Biochemist: The target is a DUF2383 domain-containing protein from Clostridium, possibly just one domain of it, with this sequence: MNQSIDNFMKGIYMGIDTFSYLSSKCEESSLKALLDETLAMYENHKSTLKNRLKDLNICSSDNSGVIGKMTKTVFEMKNIFTDTPEEIKLEARKALETGINMSKKFLSEYDTSDNETLLLIKGMVEDSQSILQKYN

The starting design is an 83-residue minibinder: DESLYELILDFLEPIQDALREMEDSGGSEEVIELLMDAYEYVRNQVNNNADEFSEEELELFEIMLDDIEFAINYFKEKVEASQ

Modelled complex:
Amino acid sequence: MNQSIDNFMKGIYMGIDTFSYLSSKCEESSLKALLDETLAMYENHKSTLKNRLKDLNICSSDNSGVIGKMTKTVFEMKNIFTDTPEEIKLEARKALETGINMSKKFLSEYDTSDNETLLLIKGMVEDSQSILQKYN
Amino acid sequence: DESLYELILDFLEPIQDALREMEDSGGSEEVIELLMDAYEYVRNQVNNNADEFSEEELELFEIMLDDIEFAINYFKEKVEASQ
């Protein structure tokens, strides 16, 4: 249970890493602003969930872990030639869709009586779906 | 440019296989073997093709190899501790 929610936290850190990287590659100002808005969304999700876990006396990770570090480097290497706004936008959409799908899977498997945490995570999915529409 | 991208994807394939197994199993002797195989493969391929890559690309490969080595040591310690 606590390990499962900590793995969800690691996913939020991976979202932060991904959108920080994509923003750093982006030179087009309007897309960069949207990437930064997405990054801010993940930072807010991080803070919200960390505060909830603190209220529950649950210890949480401060980073994406060993797997997350390697995944970050793989993502950077796969995108070394991703340069145009259109290419960056496509990668951003794919990353958001992946995060939404993983969050929905987590919600379907998370067996808990903690309805408050479930509602927070459902809200995070709604946030992600809303910002994904701006990448059209 | 396309052939260089395909070469990079080929180098990454064993790394991605190891990552998938790490996620599935959470760490095991098999994961350590996959990581060691990935390290040796990537090191050999980079050495054999070093002139195909820019300095920036070579630095990224070195970071990846360092990440793999760290992961190998991390999981070896976890396996030892569980025995």
């Amino acid at each position: 249970m606590n390990q499962s929610i900590d793995n969800f936290m690691k996913g939020i850190y991976m979202g932060i890493d991904t959108f920080s990287y994509l923003s750093s590659k982006c030179e087009e100002s309007s897309l960069k602003a949207l990437l930064d808005e997405t990054l801010a969304m993940y930072e807010n999700h991080k803070s919200t969930l960390k505060n909830r876990l603190k209220d529950l006396n649950i210890c949480s990770s401060d980073n994406s872990g060993v797997i997350g570090k390697m995944t970050k480097t793989v993502f950077e290497m796969k995108n070394i030639f991703t340069d145009t706004p259109e290419e960056i936008k496509l990668e951003a959409r794919k990353a958001l869709e992946t995060g939404i799908n993983m969050s929905k899977k987590f919600l379907s498997e998370y067996d808990t009586s903690d309805n408050e945490t479930l509602l927070l995570i459902k809200g995070m999915v709604e946030d992600s779906q809303s910002i994904l529409q701006k990448y059209n | 440019d396309e052939s260089l991208y395909e070469l990079i994807l080929d180098f990454l394939e064993p790394i991605q296989d190891a990552l998938r197994e790490m996620e599935d199993s959470g760490g095991s002797e098999e994961v350590i073997e996959l990581l060691m195989d990935a390290y040796e493969y990537v090191r050999n391929q980079v050495n054999n093709n070093a002139d195909e890559f820019s300095e920036e690309e070579l630095e990224l490969f070195e970071i990846m190899l360092d990440d793999i080595e760290f992961a190998i040591n991390y999981f070896k310690e976890k396996v030892e501790a569980s025995q």

How does it sit on the target?

Structural biologist: Every structure and outcome here is computed, not measured. The binder lays its first and third helices along a largely nonpolar stretch of the target, from Val66 to Phe81. From helix 1, Leu4 and Tyr5 touch the target's Phe81, Leu12 meets its Val74 and Met77, and Gln16 hydrogen-bonds to its Lys78. From helix 3, Met64 rests on the target's Thr73 and Val74, Asp67 pairs with its Lys69, and Phe70 and Tyr74 cover its Val66. Helix 2 contributes Leu35, against the target's Met70.

Biochemist: What happens with L19F and M22K, both in helix 1?

Structural biologist: The predicted effect is strongly negative. The binder's Leu19 and Met22 both lie against the target's Ile67 and Met70, and the variant has no reliable placement. A bulky ring or a charge may suit that nonpolar patch poorly, but either substitution could be responsible.

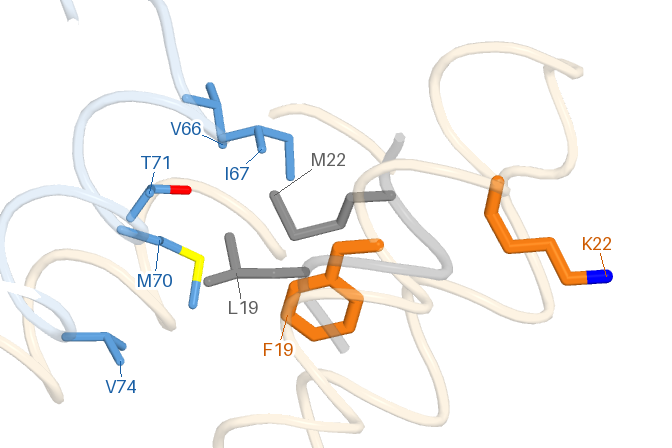
L19F and M22K near the target's Ile67 and Met70, with old side chains in gray, new ones in orange and target residues in blue. The close-ups each come from a single predicted structure, whose polar contacts are dashed; some don't hold up in repeat predictions, and the text doesn't count them.

Biochemist: And Y5W in helix 1 with F70D in helix 3?

Structural biologist: The predicted effect is positive, so this becomes the working design. Where the binder's Tyr5 touches the target's Phe81, Trp5 lies against Met77 and Ile80 and hydrogen-bonds to the Met77 backbone. The binder's Asp70 gives up the contact Phe70 makes with the target's Val66. Elsewhere, the binder's Glu13 gains a salt bridge to the target's Lys78 and its Gln16 bonds to the target's Thr71, while its Leu4 and Met22 lose their contacts. The indole, offering both a broad face and a hydrogen-bond donor, plausibly helps, though it is not tested alone.

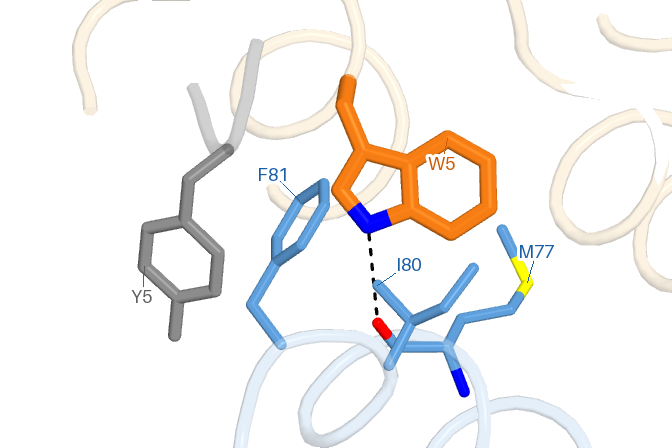
Y5W beside the target's Met77, Ile80 and Phe81, with the old binder laid onto the new pose.

Biochemist: How about L35F in helix 2, with M64S and D67M in helix 3?

Structural biologist: Together they have a large negative predicted effect. The binder's Leu35 touches the target's Met70, its Met64 covers the target's Thr73 and Val74, and its Asp67 hydrogen-bonds to that threonine. The variant cannot be placed with confidence, perhaps because serine offers little nonpolar surface and methionine cannot replace the aspartate's bond.

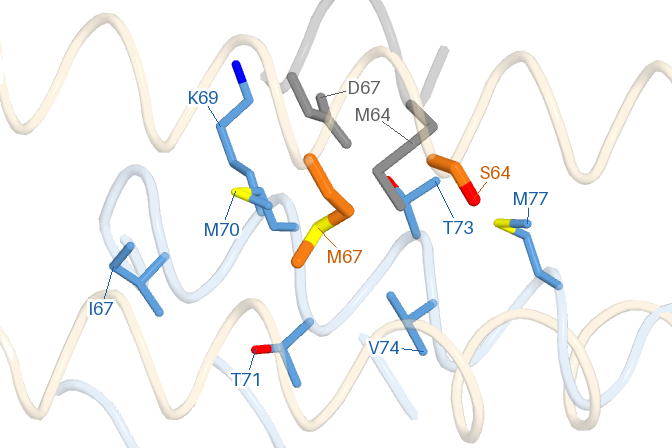
D67M and M64S near the target's Lys69, Thr73 and Val74, with the variant laid onto the earlier pose.

Biochemist: What do E13N in helix 1 and I68L in helix 3 do?

Structural biologist: Their predicted effect is sharply negative, and no dependable complex emerges. Asparagine is shorter than the binder's Glu13 and uncharged, so it cannot keep the salt bridge to the target's Lys78. The binder's Ile68 only grazes the target's Met70, though changing it could also matter.

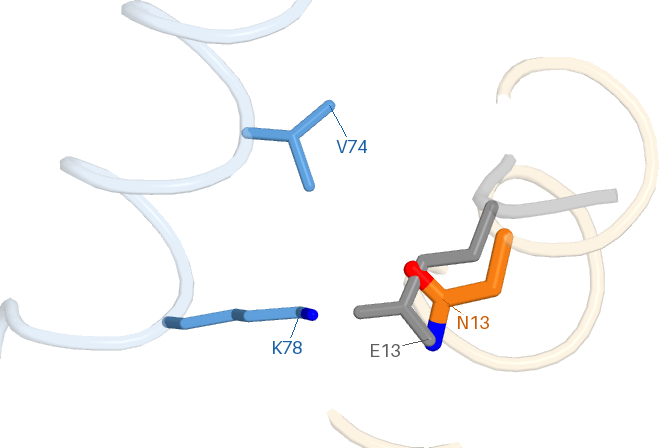
E13N beside the target's Val74 and Lys78.

Biochemist: Suppose we take Q16L in helix 1 and L60Q in helix 3.

Structural biologist: The predicted effect is about neutral, and the working design stays. The binder's Leu16 trades the hydrogen bond to the target's Thr71 for contact with Met70, while keeping Val74. The binder's Leu60 touches the target's Glu76, Met77 and Ile80, whereas Gln60 keeps only Met77. Gains and losses may cancel, or neither may matter much.

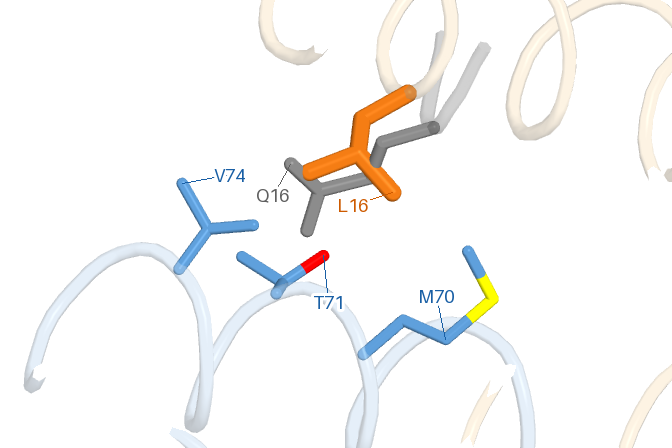
Q16L beside the target's Met70, Thr71 and Val74.

Biochemist: What about L12W and D24V, both in helix 1?

Structural biologist: This pair is strongly negative in the prediction, leaving the binding mode uncertain. The binder's Leu12 sits against the target's Met77, where tryptophan may be too large. Its Asp24 merely brushes the target's Asn7, making that substitution the less obvious suspect.

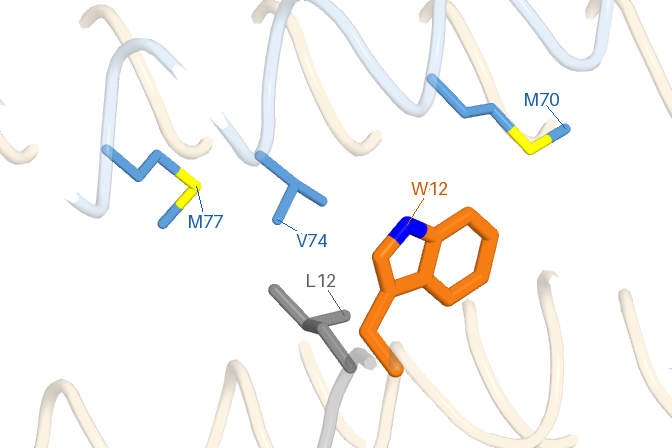
L12W near the target's Met70, Val74 and Met77.

Biochemist: And R20H in helix 1, with E56Q and L60V in helix 3?

Structural biologist: The predicted effect is negative. The binder's His20 keeps the hydrogen bond Arg20 makes to the target's Thr71 and adds contact with Ile67. Its Gln56, like Glu56, touches the target's Ile80. Its Val60 retains the target's Met77 but loses Glu76 and Ile80. Gln60 loses those too without an overall penalty, so the contacts do not readily explain this decline.

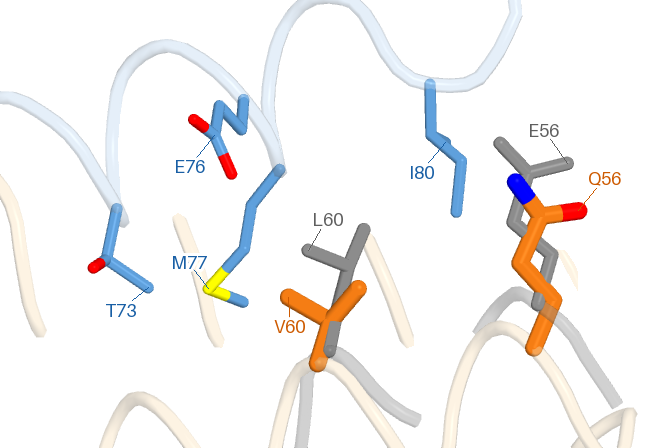
L60V and E56Q near the target's Glu76, Met77 and Ile80.

Biochemist: How do Q16Y in helix 1 and M64W in helix 3 fare?

Structural biologist: They have a heavily negative predicted effect. The binder's Gln16 and Met64 both touch the target's Val74, in the middle of the site. With large rings at both positions there is no convincing arrangement, which suggests crowding.

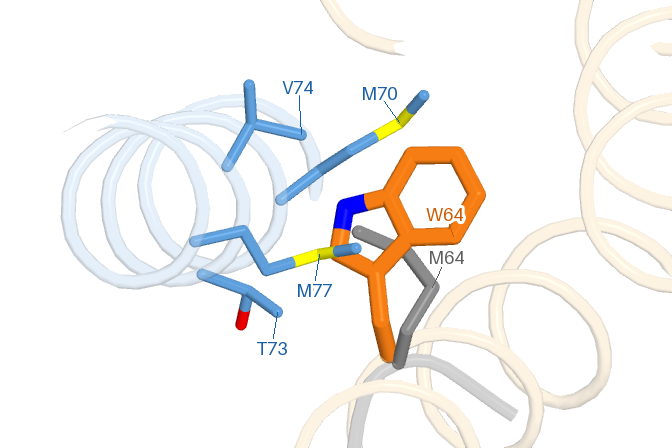
M64W near the target's Met70, Thr73, Val74 and Met77.

Biochemist: What comes of E57V and D67F in helix 3?

Structural biologist: A large negative effect is predicted, with no trustworthy pose. The binder's Glu57 lies against the target's Ile80, and its Asp67 sits by the target's Lys69 and bonds to Thr73. Phenylalanine can neither accept that bond nor complement the lysine's charge, a likely cost, although the valine may contribute.

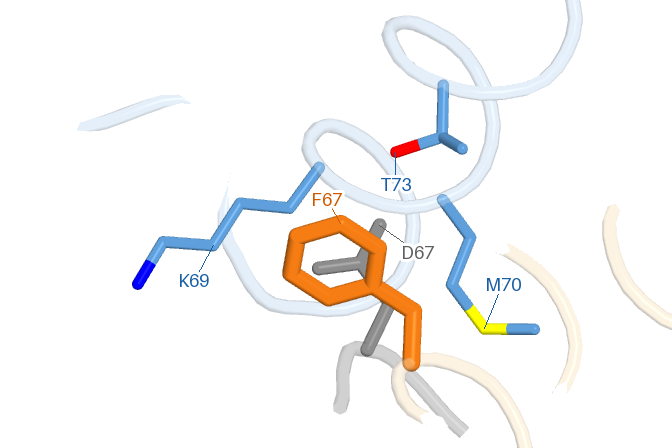
D67F beside the target's Lys69, Met70 and Thr73.

Biochemist: Consider E13Q, L35N and Y74I, one in each helix.

Structural biologist: For these the predicted effect is severely negative, and the binder's position becomes uncertain. Gln13 removes the charge that pairs with the target's Lys78, Asn35 puts a polar group where leucine meets the target's Met70, and Ile74 removes the ring lying on the target's Val66. Any of them could account for it.

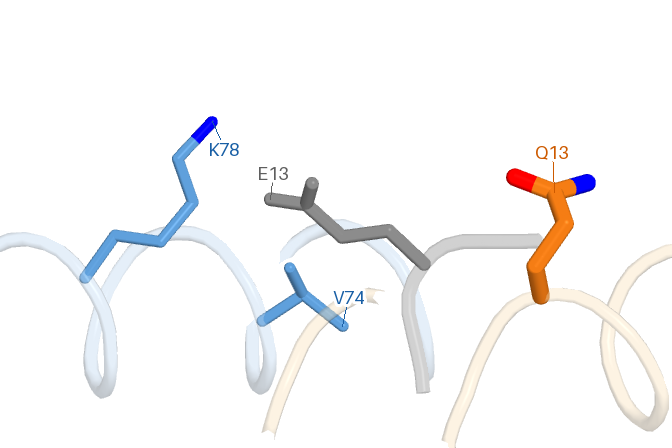
E13Q beside the target's Val74 and Lys78.

Biochemist: What if helix 1 takes E13L and L19E?

Structural biologist: The predicted effect is strongly negative, with no reliable docking. The binder loses the glutamate that pairs with the target's Lys78 and gains one where its Leu19 meets the target's Ile67 and Met70. Both substitutions appear to mismatch the surface opposite them.

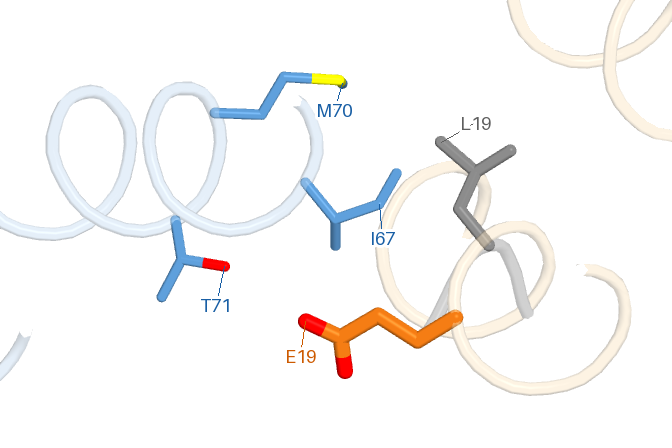
L19E near the target's Ile67, Met70 and Thr71, with the variant laid onto the earlier pose.

Biochemist: And L9Q in helix 1 with F75W in helix 3?

Structural biologist: The prediction shows a large negative effect. The binder's Leu9 rests on the target's Met77 and Lys78, and its Phe75 on the target's Ile67. The variant finds no clear seat, possibly because glutamine is too polar for one spot or tryptophan too bulky for the other.

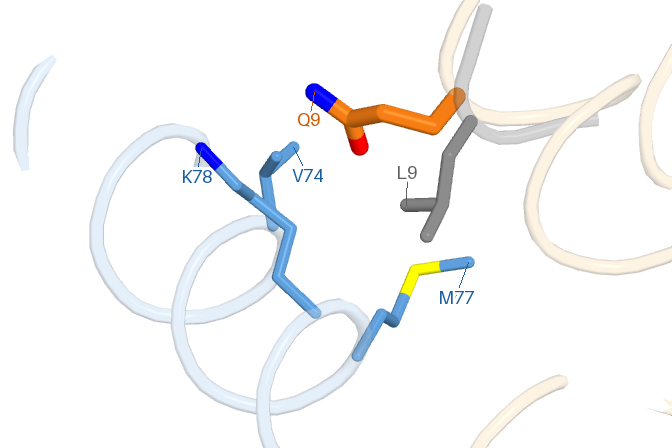
L9Q near the target's Met77 and Lys78, with the variant laid onto the earlier pose.

Biochemist: What about Q16I in helix 1, with G27K and S54V in the loops?

Structural biologist: Here the predicted effect is positive, and all three enter the working design. The binder's Ile16 drops the bond to the target's Thr71 and lies against Met70 and Val74, a sensible nonpolar match. Neither loop position contacts the target steadily, before or after. Still, Leu16 reaches the same residues in a neutral variant, so isoleucine's branched shape or the accompanying substitutions may make the difference.

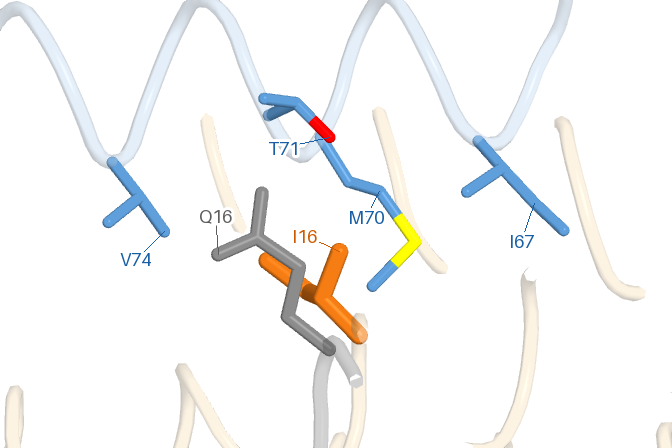
Q16I beside the target's Met70, Thr71 and Val74.

Biochemist: How does helix 3 take M64I and Y74D?

Structural biologist: The predicted effect is strongly negative, and the binder adopts a different pose. Its Ile64 keeps the target's Val74 but loses Thr73. Its Asp74 loses the tyrosine's contact with the target's Val66 and ends up near the target's Glu91, where like charges should repel.

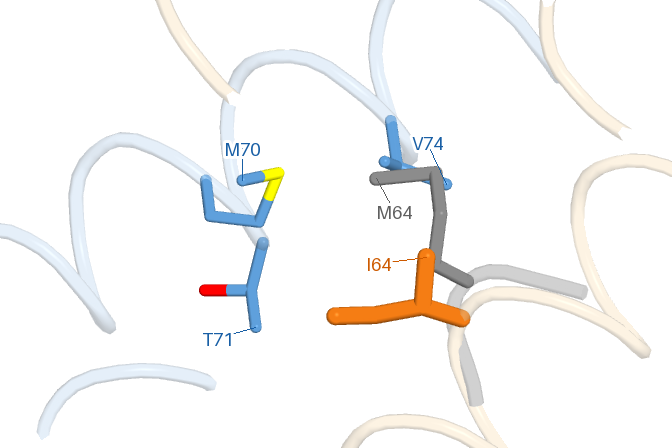
M64I near the target's Met70, Thr71 and Val74, with the old binder laid onto the new pose.

Biochemist: And Y74D with I63T, also in helix 3, and W5F in helix 1?

Structural biologist: That combination has a large negative predicted effect and no credible placement. The binder's Ile63 touches the target's Thr73, and threonine offers less nonpolar surface there. Phe5 cannot donate the indole's hydrogen bond to the target's Met77, and the ring over the target's Val66 is gone again.

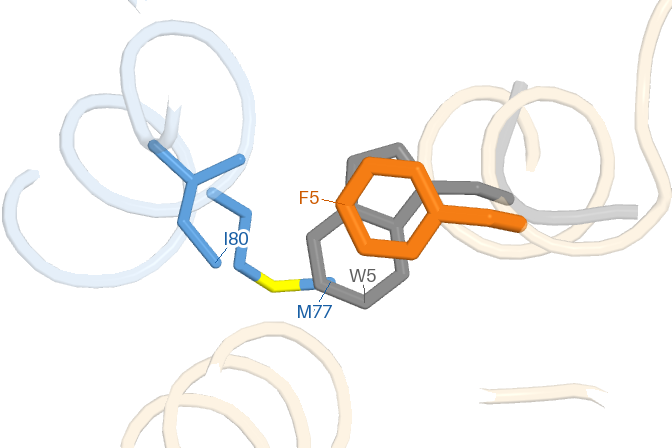
W5F near the target's Met77 and Ile80, with the variant laid onto the earlier pose.

Biochemist: What if Y74D comes with P14A and R20N in helix 1?

Structural biologist: The effect is predicted to be steeply negative, with the pose unresolved. The binder's Pro14 has no steady target contact, while its Arg20 bonds to the target's Thr71, which asparagine may be too short to reach. Y74D recurs with different partners and similar results, so it is the leading suspect.

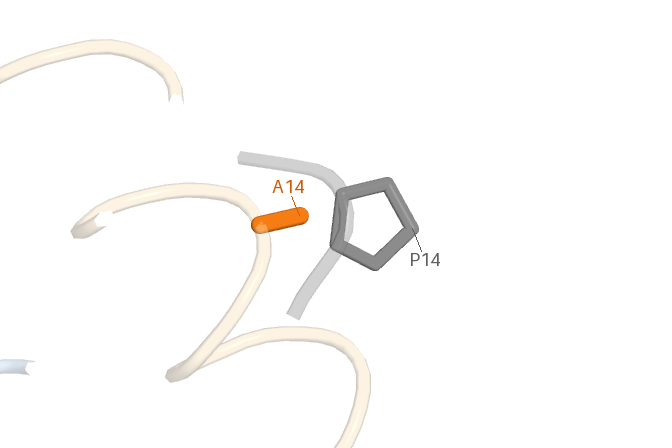
P14A, with no target residue close enough to draw and the variant laid onto the earlier pose.

Biochemist: What do E56K, I63T and M64I do in helix 3?

Structural biologist: Their predicted effect is essentially neutral, so none is carried forward. The binder's Lys56 keeps contact with the target's Ile80 and bonds to its backbone, but approaches the like-charged Lys25 of the target. The binder's Thr63 still touches the target's Thr73, and its Ile64 meets the target's Met70, Thr73 and Met77, losing Val74. That I63T and M64I are tolerated here points further toward Y74D in the earlier variants.

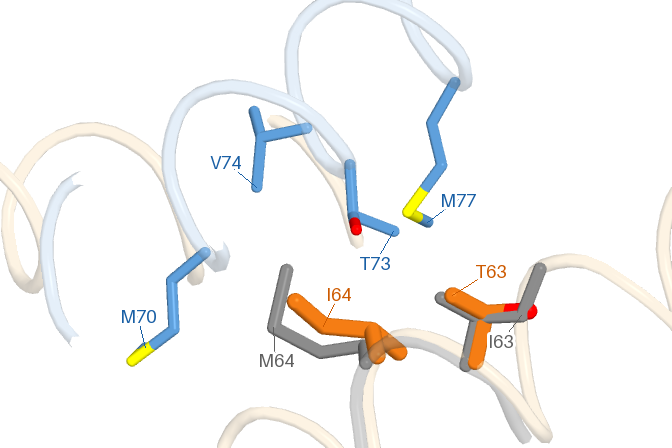
M64I and I63T near the target's Met70, Thr73, Val74 and Met77.

Biochemist: And P14A and R20N in helix 1, with L60G in helix 3?

Structural biologist: The predicted effect is positive, making this the working design. The binder's Ala14 makes no steady contact, its Asn20 loses the bond to the target's Thr71, and its Gly60 only skims the target's Thr73 and Met77. Trp5 also loses its backbone bond. Meanwhile, the binder's Glu57 reaches the target's Phe81, its Met64 gains the target's Met77, and its Asp67 forms a salt bridge with the target's Lys69. Removing the leucine may let the helix settle differently, and replacing proline may steady helix 1, but neither idea is tested separately.

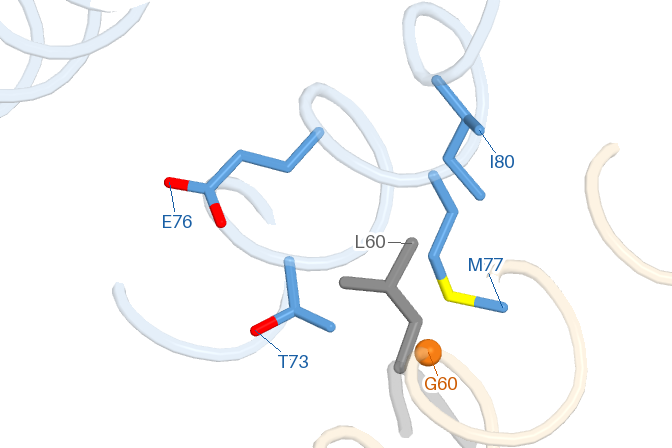
L60G near the target's Thr73, Glu76, Met77 and Ile80.

Biochemist: Which design is best overall?

Structural biologist: That one, carrying Y5W, P14A, Q16I, R20N, G27K, S54V, L60G and F70D. It is predicted to be far better than the start, with a confidently modelled interface in which the binder's Val54 now touches the target's Phe81 and its Asp70 pairs with the target's Lys69. Its sequence is: DESLWELILDFLEAIIDALNEMEDSGKSEEVIELLMDAYEYVRNQVNNNADEFVEEELEGFEIMLDDIEDAINYFKEKVEASQ

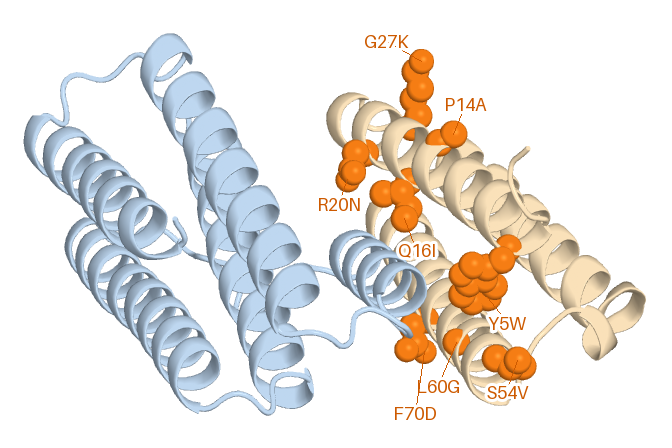
The whole final complex, with the target in pale blue, the binder in pale orange and side chains that differ from the start as orange spheres.

Biochemist: So what does this target want from a binder?

Structural biologist: The predictions favor nonpolar cover along the target's helix, with acidic residues facing its lysines. In the center, medium-sized nonpolar side chains at binder positions 16, 19, 35 and 64 surround the target's Met70, with Met64 also reaching Val74 and Met77. At one end, the binder's Trp5, Leu9 and Phe61 gather on the target's Met77, and at the other its Tyr74 and Phe75 cover the target's Val66. The binder's Glu13 pairs with the target's Lys78, and its Asp67 and Asp70 with the target's Lys69. Hydrogen bonds to the target's Thr71 and a large side chain at binder position 60 appear dispensable.

Because substitutions always come in groups, the warnings are inferences. The best supported is against aspartate in place of the binder's Tyr74. The predictions also disfavor variants that remove the charge at binder positions 13 or 67, put large rings at 12, 16, 19 or 64, or bring polar groups to 9, 19 or 35.